# Shaping a nanobody against a MazG-like domain

The target is a MazG-like domain-containing protein, annotated as an NTP pyrophosphohydrolase, from an unclassified member of the Elusimicrobiota. The sequence used here may represent just one of its domains. The site is mostly helical, and it mixes aromatic and aliphatic side chains with several acidic ones.

Target sequence: MKGFEKESKKFSELLGIIRKLLGPGGCPWDREQSHKSLLKYLREESGEFARAVRKRDYGNMKEELGDILLQVALHSELARKGKKFDIGGVLSVLNRKLIRRHPHVFGKSRAKNAGDVVKQWNKIKKREKKRRKTRGVDA

Starting nanobody, 116 residues: EVQLVESGGGLVQAGGSLRLFCAASGFPVSEYDFAWLRQAPGKRREWVALISEKGRTAYADSVKDRFTISRDNAKNTVSLQMNSLKPEDTAIYFCARLLMLEPRLWGQGTQVTVSS

Predicted complex (target, then binder):
Amino acid sequence: MKGFEKESKKFSELLGIIRKLLGPGGCPWDREQSHKSLLKYLREESGEFARAVRKRDYGNMKEELGDILLQVALHSELARKGKKFDIGGVLSVLNRKLIRRHPHVFGKSRAKNAGDVVKQWNKIKKREKKRRKTRGVDA
Amino acid sequence: EVQLVESGGGLVQAGGSLRLFCAASGFPVSEYDFAWLRQAPGKRREWVALISEKGRTAYADSVKDRFTISRDNAKNTVSLQMNSLKPEDTAIYFCARLLMLEPRLWGQGTQVTVSS
Repeated sequence: MKGFEKESKKFSELLGIIRKLLGPGGCPWDREQSHKSLLKYLREESGEFARAVRKRDYGNMKEELGDILLQVALHSELARKGKKFDIGGVLSVLNRKLIRRHPHVFGKSRAKNAGDVVKQWNKIKKREKKRRKTRGVDA
Repeated sequence: EVQLVESGGGLVQAGGSLRLFCAASGFPVSEYDFAWLRQAPGKRREWVALISEKGRTAYADSVKDRFTISRDNAKNTVSLQMNSLKPEDTAIYFCARLLMLEPRLWGQGTQVTVSS
């Protein structure tokens, strides 16, 4: 995908900062965090973003989106340290899901109206459920 | 509604002691990291003391061995005991709830004035 070099660099910088903060010689306070201890902040940041949207406060919307993204990065790095998954895995799962659910954009299917989109969406959900069962993967 | 409210500030003579309190509403202090920061007239806000969720503490060099941060889970407060006060400790003192050393929720501040 072309055209996102600057954004990708900034995202890489964030991941590097988080890894350093949580890694050997990093911040003792940040290293104390766990998936459980961070849950309250994820809830709070979501609420703060909602408040900013209702007030049409674009400055705070930007800040709170950054705070939400921080939580995604923190949880992903904690999982990477625990050898469970990493941010690459999180993004891969998300990207595959979005592409599968939008064949009218990424596939040869061309929906002309809302009814066609709903039919395609229901068909895709049925296939995804069947594949998870066939592979023995739980939701 | 979540909030922090500082109290306990006032006028005190050099060499004296003062205890600041930070009362939390809407969440338990036992689950968060906290800091006291201060801002003297015309100066940038600076860190004074930190306490982690697990009780780890740290202090600015200028207040080390004179100030003590602590937490009272039963009263849902964080406090700052300030001993051997100096005129340079004069500032507005703020309590903040932290994530990764970044303030996420602030109190309104309480004025501490140390006279010579």

Residues are numbered sequentially along each chain, with no antibody numbering scheme. All structures and outcomes below were computed, and none was checked by experiment. Each mutant was made from the running best and compared with it, beginning with the starting nanobody, which could not be placed on the target with confidence.

## 1. Leu101Phe

The first change put an aromatic ring in place of Leu101, a CDR3 residue with no contacts that could yet be trusted. The mutant was inferior by the score and was dropped. Its placement was also uncertain, so the contacts offered no explanation.

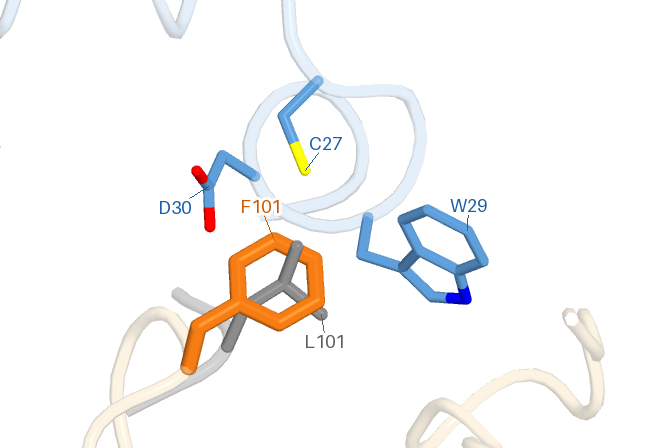
Leu101Phe beside target Cys27, Trp29 and Asp30, with the old side chain in gray, the new one in orange and target residues in blue, as in all the close-ups. Here and below, any dashes link polar atoms that lie close in one sampled model; the discussion ignores those that don't recur across predictions.

## 2. Asp33Gln and Glu53Ala

Two acidic nanobody residues were replaced together, Asp33 in CDR1 and Glu53 in CDR2. Neither had a reliably modelled partner. The pair was predicted to improve binding, and this mutant became the running best.

The nanobody now had a credible position. Its Gln33 hydrogen-bonded to the backbone of target Trp29, while Ala53 grazed target Glu32. Shedding negative charge may have eased the approach to an acidic surface, though neither change can be credited alone.

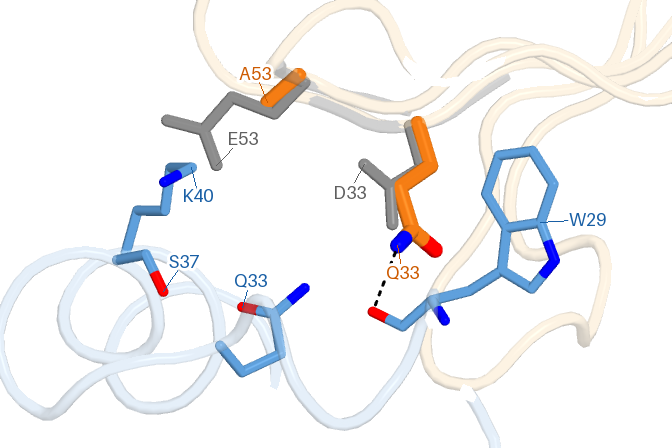
Asp33Gln and Glu53Ala, shown with target Trp29, Gln33, Ser37 and Lys40.

## 3. Ile51Pro

Ile51 in CDR2, which only brushed target Trp29, became proline. The result was a far poorer predicted binder and was discarded. No dependable binding position remained. Proline restricts the backbone and lacks an amide hydrogen, so it probably disturbed the strand leading into CDR2.

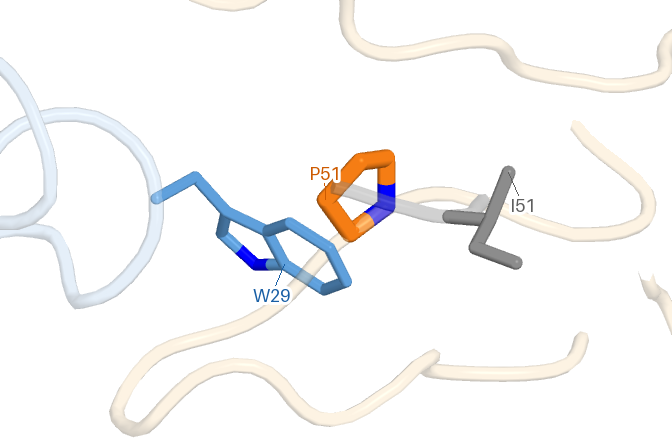
Ile51Pro laid onto the earlier design's pose, next to target Trp29.

## 4. Arg56Ala

Arg56 in CDR2 lay against target Pro28 and Trp29 and formed a salt bridge with target Glu32. Trimming it to alanine was predicted to impair binding, so arginine stayed. The mutant could not be placed reliably. Arginine offers a long stem for packing and a charged tip for pairing, and losing both was the likely cost.

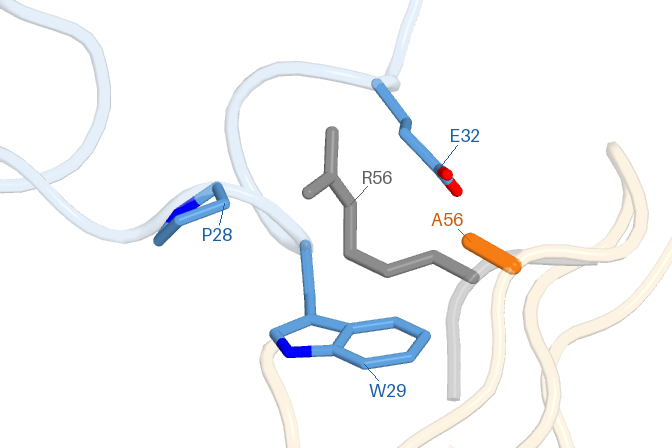
Arg56Ala with target Pro28, Trp29 and Glu32.

## 5. Leu99Ile

In CDR3, Leu99 rested on target Tyr41 and was exchanged for its isomer, isoleucine. This mutant was inferior by the score and went no further. Its orientation on the target became uncertain. The two residues are similarly hydrophobic, which suggests that shape mattered: isoleucine branches closer to the backbone.

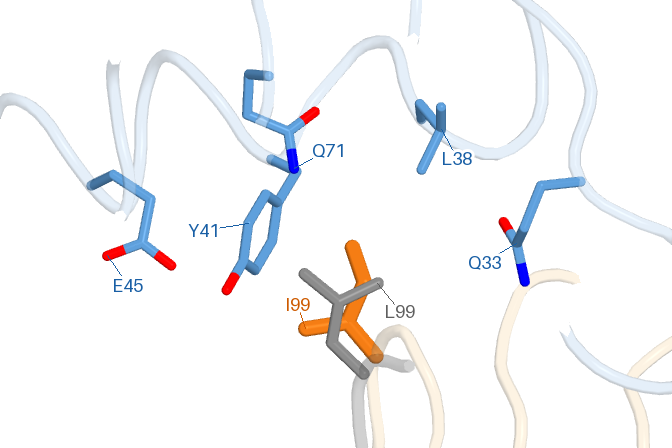
Leu99Ile among target Gln33, Leu38, Tyr41, Glu45 and Gln71.

## 6. Leu50Val

Leu50, at the start of CDR2, sat against target Trp29. Shortening it to valine gave a poorer predicted binder, and leucine was retained. The model no longer gave a trustworthy complex, perhaps because valine was too short to support the tryptophan ring.

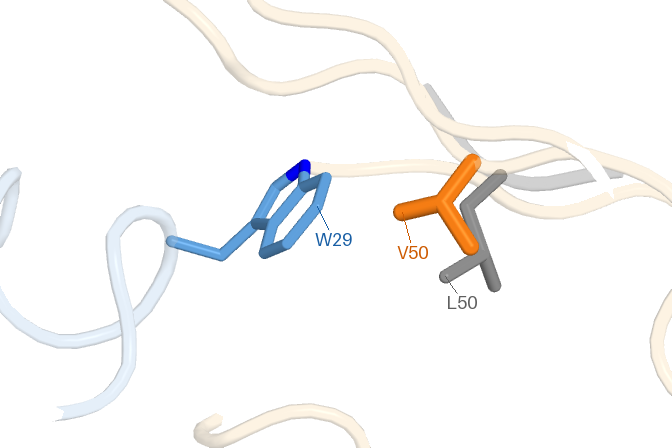
Leu50Val alongside target Trp29.

## 7. Thr57Ile

Thr57 in CDR2 made glancing contact with target Trp29 and was changed to isoleucine. The mutant was superior by the score and took over as the running best.

Ile57 touched the tryptophan just as lightly, but over in CDR3, Leu99 gained contact with target Gln33. The benefit may have come from a small shift in how the nanobody sat, since the contacts at position 57 did not explain it.

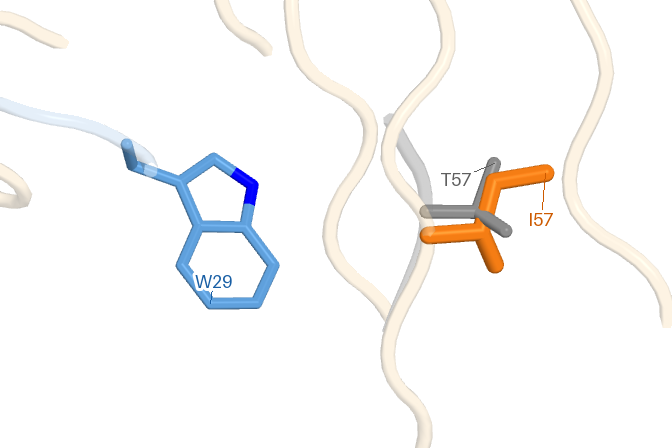
Thr57Ile near target Trp29.

## 8. Lys54Leu and Leu101Met

Lys54 in CDR2 leaned on target Glu32, and Leu101 in CDR3 covered target Cys27 and Trp29. They became leucine and methionine, respectively. Predicted binding was essentially unchanged, and the running best stood.

Both replacements kept the same partners. Lysine had been packing against the glutamate without a salt bridge, which may be why its charge seemed dispensable, although the two changes could also have offset each other.

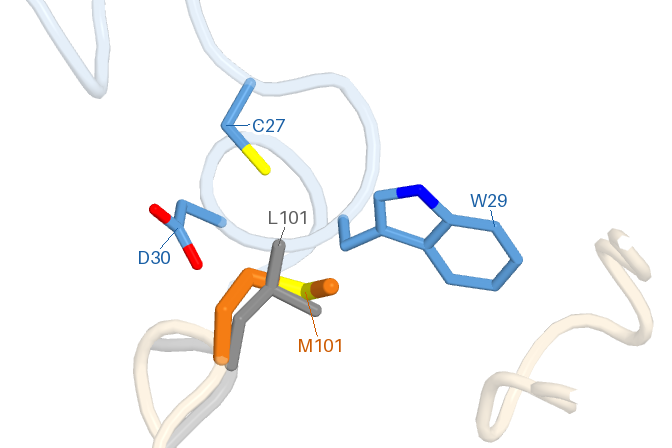
The Leu101Met change with target Cys27, Trp29 and Asp30.

## 9. Gln33Arg

The nanobody's Gln33 now both packed against target Trp29 and hydrogen-bonded to its backbone. Arginine in its place was predicted to impair binding and was not kept.

Arg33 preserved both interactions and even added a salt bridge to target Asp30. However, nanobody Leu99 lost its contact with target Gln33. The longer side chain may have nudged CDR3 away, costing more than the new charge pair returned.

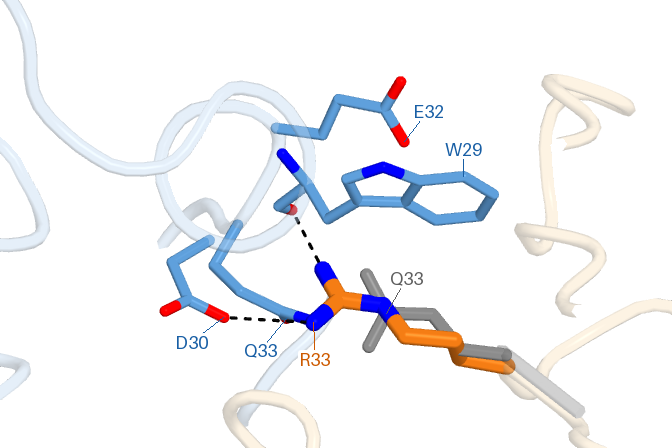
Gln33Arg in the nanobody, with target Trp29, Asp30, Glu32 and Gln33.

## 10. Ser52Gly and Lys54Leu

Both changes fell in CDR2, where Ser52 touched target Trp29 and hydrogen-bonded to target Glu32, and Lys54 lay along that same glutamate. The double mutant was a poorer predicted binder and was set aside.

Gly52 scarcely reached either partner. Leu54 still packed against Glu32, and the backbones of nanobody residues 53 and 54 formed hydrogen bonds to it, but nanobody Leu99 again parted from target Gln33. Losing the serine is the likelier cause, given that Lys54Leu had appeared in a neutral mutant, though neither change was tested alone.

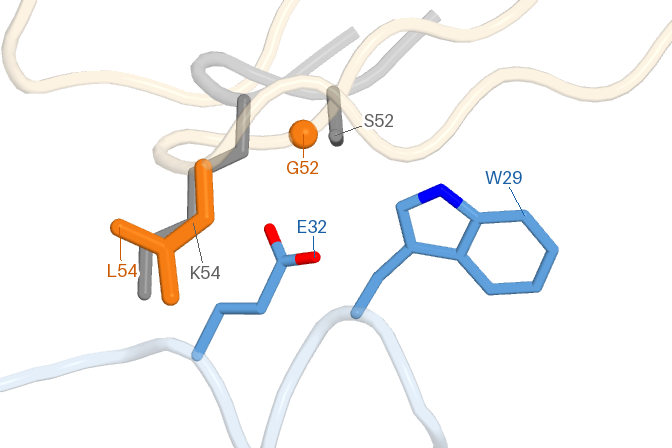
Ser52Gly and Lys54Leu beside target Trp29 and Glu32.

## 11. Leu99Phe

Leu99 in CDR3, lying against target Gln33 and Tyr41, was enlarged to phenylalanine. This made a better predicted binder, which became the running best.

The ring kept both partners and also reached target Leu38 and Leu74. Nanobody Met100 gained target Leu70 while losing Leu21. The nanobody also gave up the packing of its Gln33 on target Trp29 and a hydrogen bond from its Leu98 backbone to target Tyr41. Filling the hydrophobic space more completely appears to have outweighed those losses.

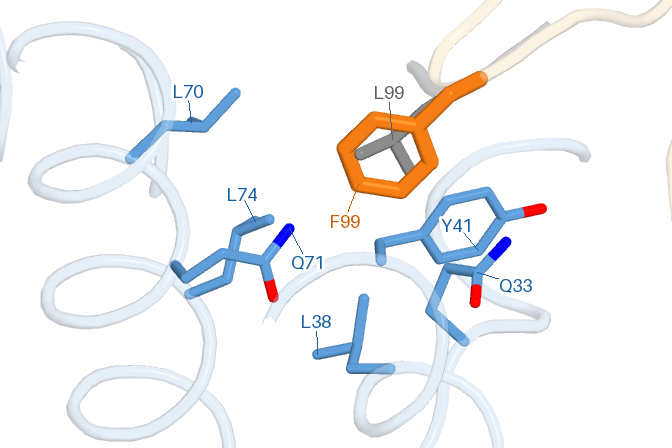
Leu99Phe surrounded by target Gln33, Leu38, Tyr41, Leu70, Gln71 and Leu74.

## 12. Arg104Leu

Arg104 in CDR3 formed salt bridges with target Glu45 and Asp67. With leucine there, the design was inferior by the score, so arginine remained.

Leu104 found no lasting partner, and nanobody Glu31 came away from target Lys40. This acidic patch seems to call for a long, positively charged side chain.

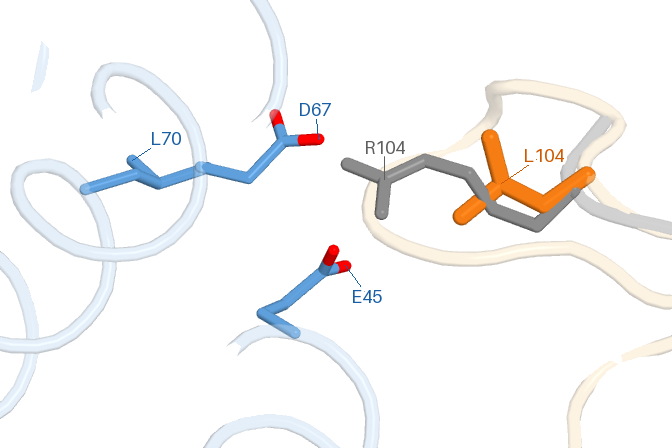
Arg104Leu with target Glu45, Asp67 and Leu70.

## 13. Leu98Phe

Leu98 in CDR3, only lightly touching target Tyr41, was swapped for phenylalanine. The mutant was about level with the running best by the score and was not adopted.

Phe98 settled against target Trp29, but nanobody Gln33 lost its hydrogen bond to that residue's backbone, and nanobody Glu102 came near the like-charged target Asp67. The gain and the costs plausibly cancelled.

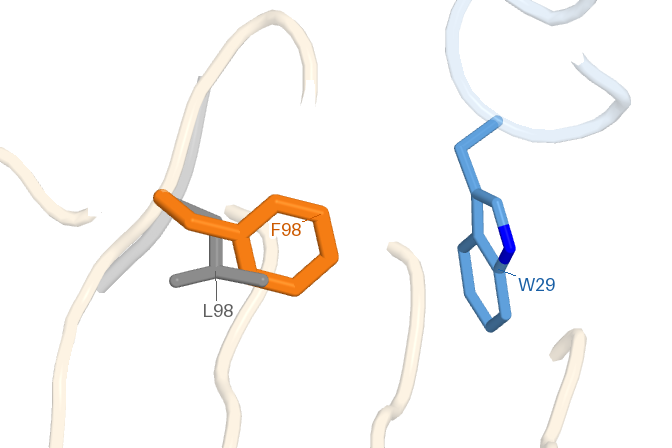
Leu98Phe next to target Trp29.

## 14. Phe99Val

Phe99 in CDR3 contacted target Gln33, Leu38, Tyr41 and Leu74. Replacing it with valine was predicted to impair binding severely, and phenylalanine was kept.

Val99 reached only Tyr41. Nanobody Met100 lost target Leu70, and nanobody Glu102 approached target Asp67. Arg104 of the nanobody added some packing against that aspartate, apparently to little effect. Together with the isoleucine and phenylalanine results, this suggests that position 99 needs reach and bulk, and is poorly served by branching near the backbone.

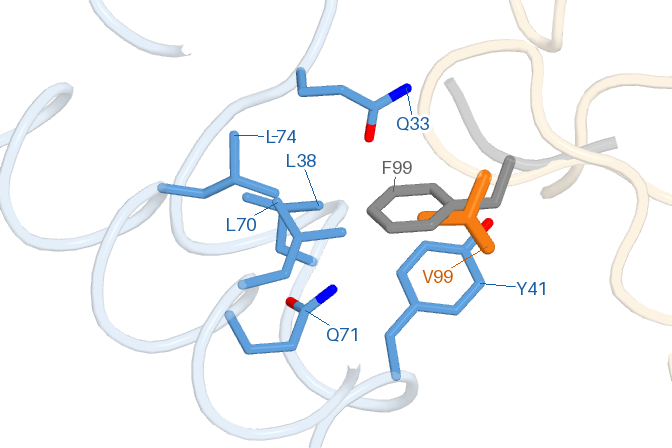
Phe99Val among target Gln33, Leu38, Tyr41, Leu70, Gln71 and Leu74.

## 15. Leu98Val, Leu101Met and Glu102Met

These changes all lay in CDR3. Leu98 brushed target Tyr41, Leu101 lay on target Cys27 and Trp29, and Glu102 sat close to another negative charge, target Glu63. The combination was superior by the score and became the running best.

Val98 and Met101 kept their predecessors' partners, while Met102 lightly touched target Leu70. Nanobody Gln33 lost its hydrogen bond to the target Trp29 backbone, and nanobody Met100 lost target Leu70. Relief of charge repulsion at position 102 is a plausible explanation for the gain, but no mutant isolated it.

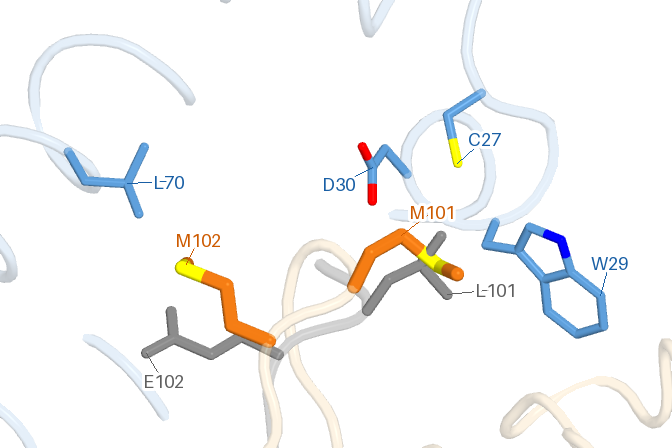
Leu101Met and Glu102Met with target Cys27, Trp29, Asp30 and Leu70.

## The final design

The last mutant was the best overall, carrying Asp33Gln, Glu53Ala, Thr57Ile, Leu98Val, Leu99Phe, Leu101Met and Glu102Met. It was a far better predicted binder than the start, and its interface was modelled with confidence.

Final sequence: EVQLVESGGGLVQAGGSLRLFCAASGFPVSEYQFAWLRQAPGKRREWVALISAKGRIAYADSVKDRFTISRDNAKNTVSLQMNSLKPEDTAIYFCARVFMMMPRLWGQGTQVTVSS

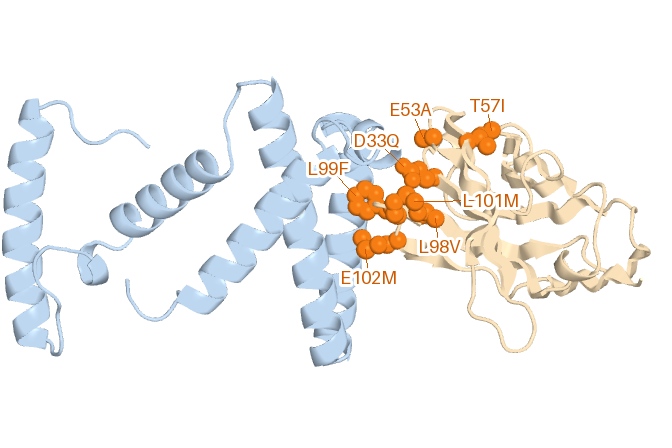
The whole final complex, with the target in pale blue, the nanobody in pale orange and side chains that differ from the start as orange spheres.

## What this target wants

The predictions favor a binder that encloses target Trp29. Nanobody Gln33, Leu50, Ser52, Arg56, Ala58 and Met101 all packed around it. They also favor a large aromatic side chain at nanobody position 99, spanning target Gln33, Leu38, Tyr41 and Leu74, with Met100 alongside on target Asp30 and Leu74.

Around these contacts, the models favor positive charges and hydrogen-bond donors facing the target's acids. Nanobody Arg56 and Ser52 met target Glu32, Arg97 and Tyr32 met target Glu44, and Arg104 met target Glu45 and Asp67. Nanobody Glu31 and Tyr32 also rested on target Lys40.

The predictions argue against shortening Leu50, removing the arginines at 56 or 104, and putting proline at 51 or valine or isoleucine at 99. More tentatively, since those changes came in groups, they favor keeping Ser52 and avoiding acids at 33, 53 and 102. Glutamine was preferred to arginine at 33, so even on this acidic surface an extra salt bridge did not guarantee better predicted binding.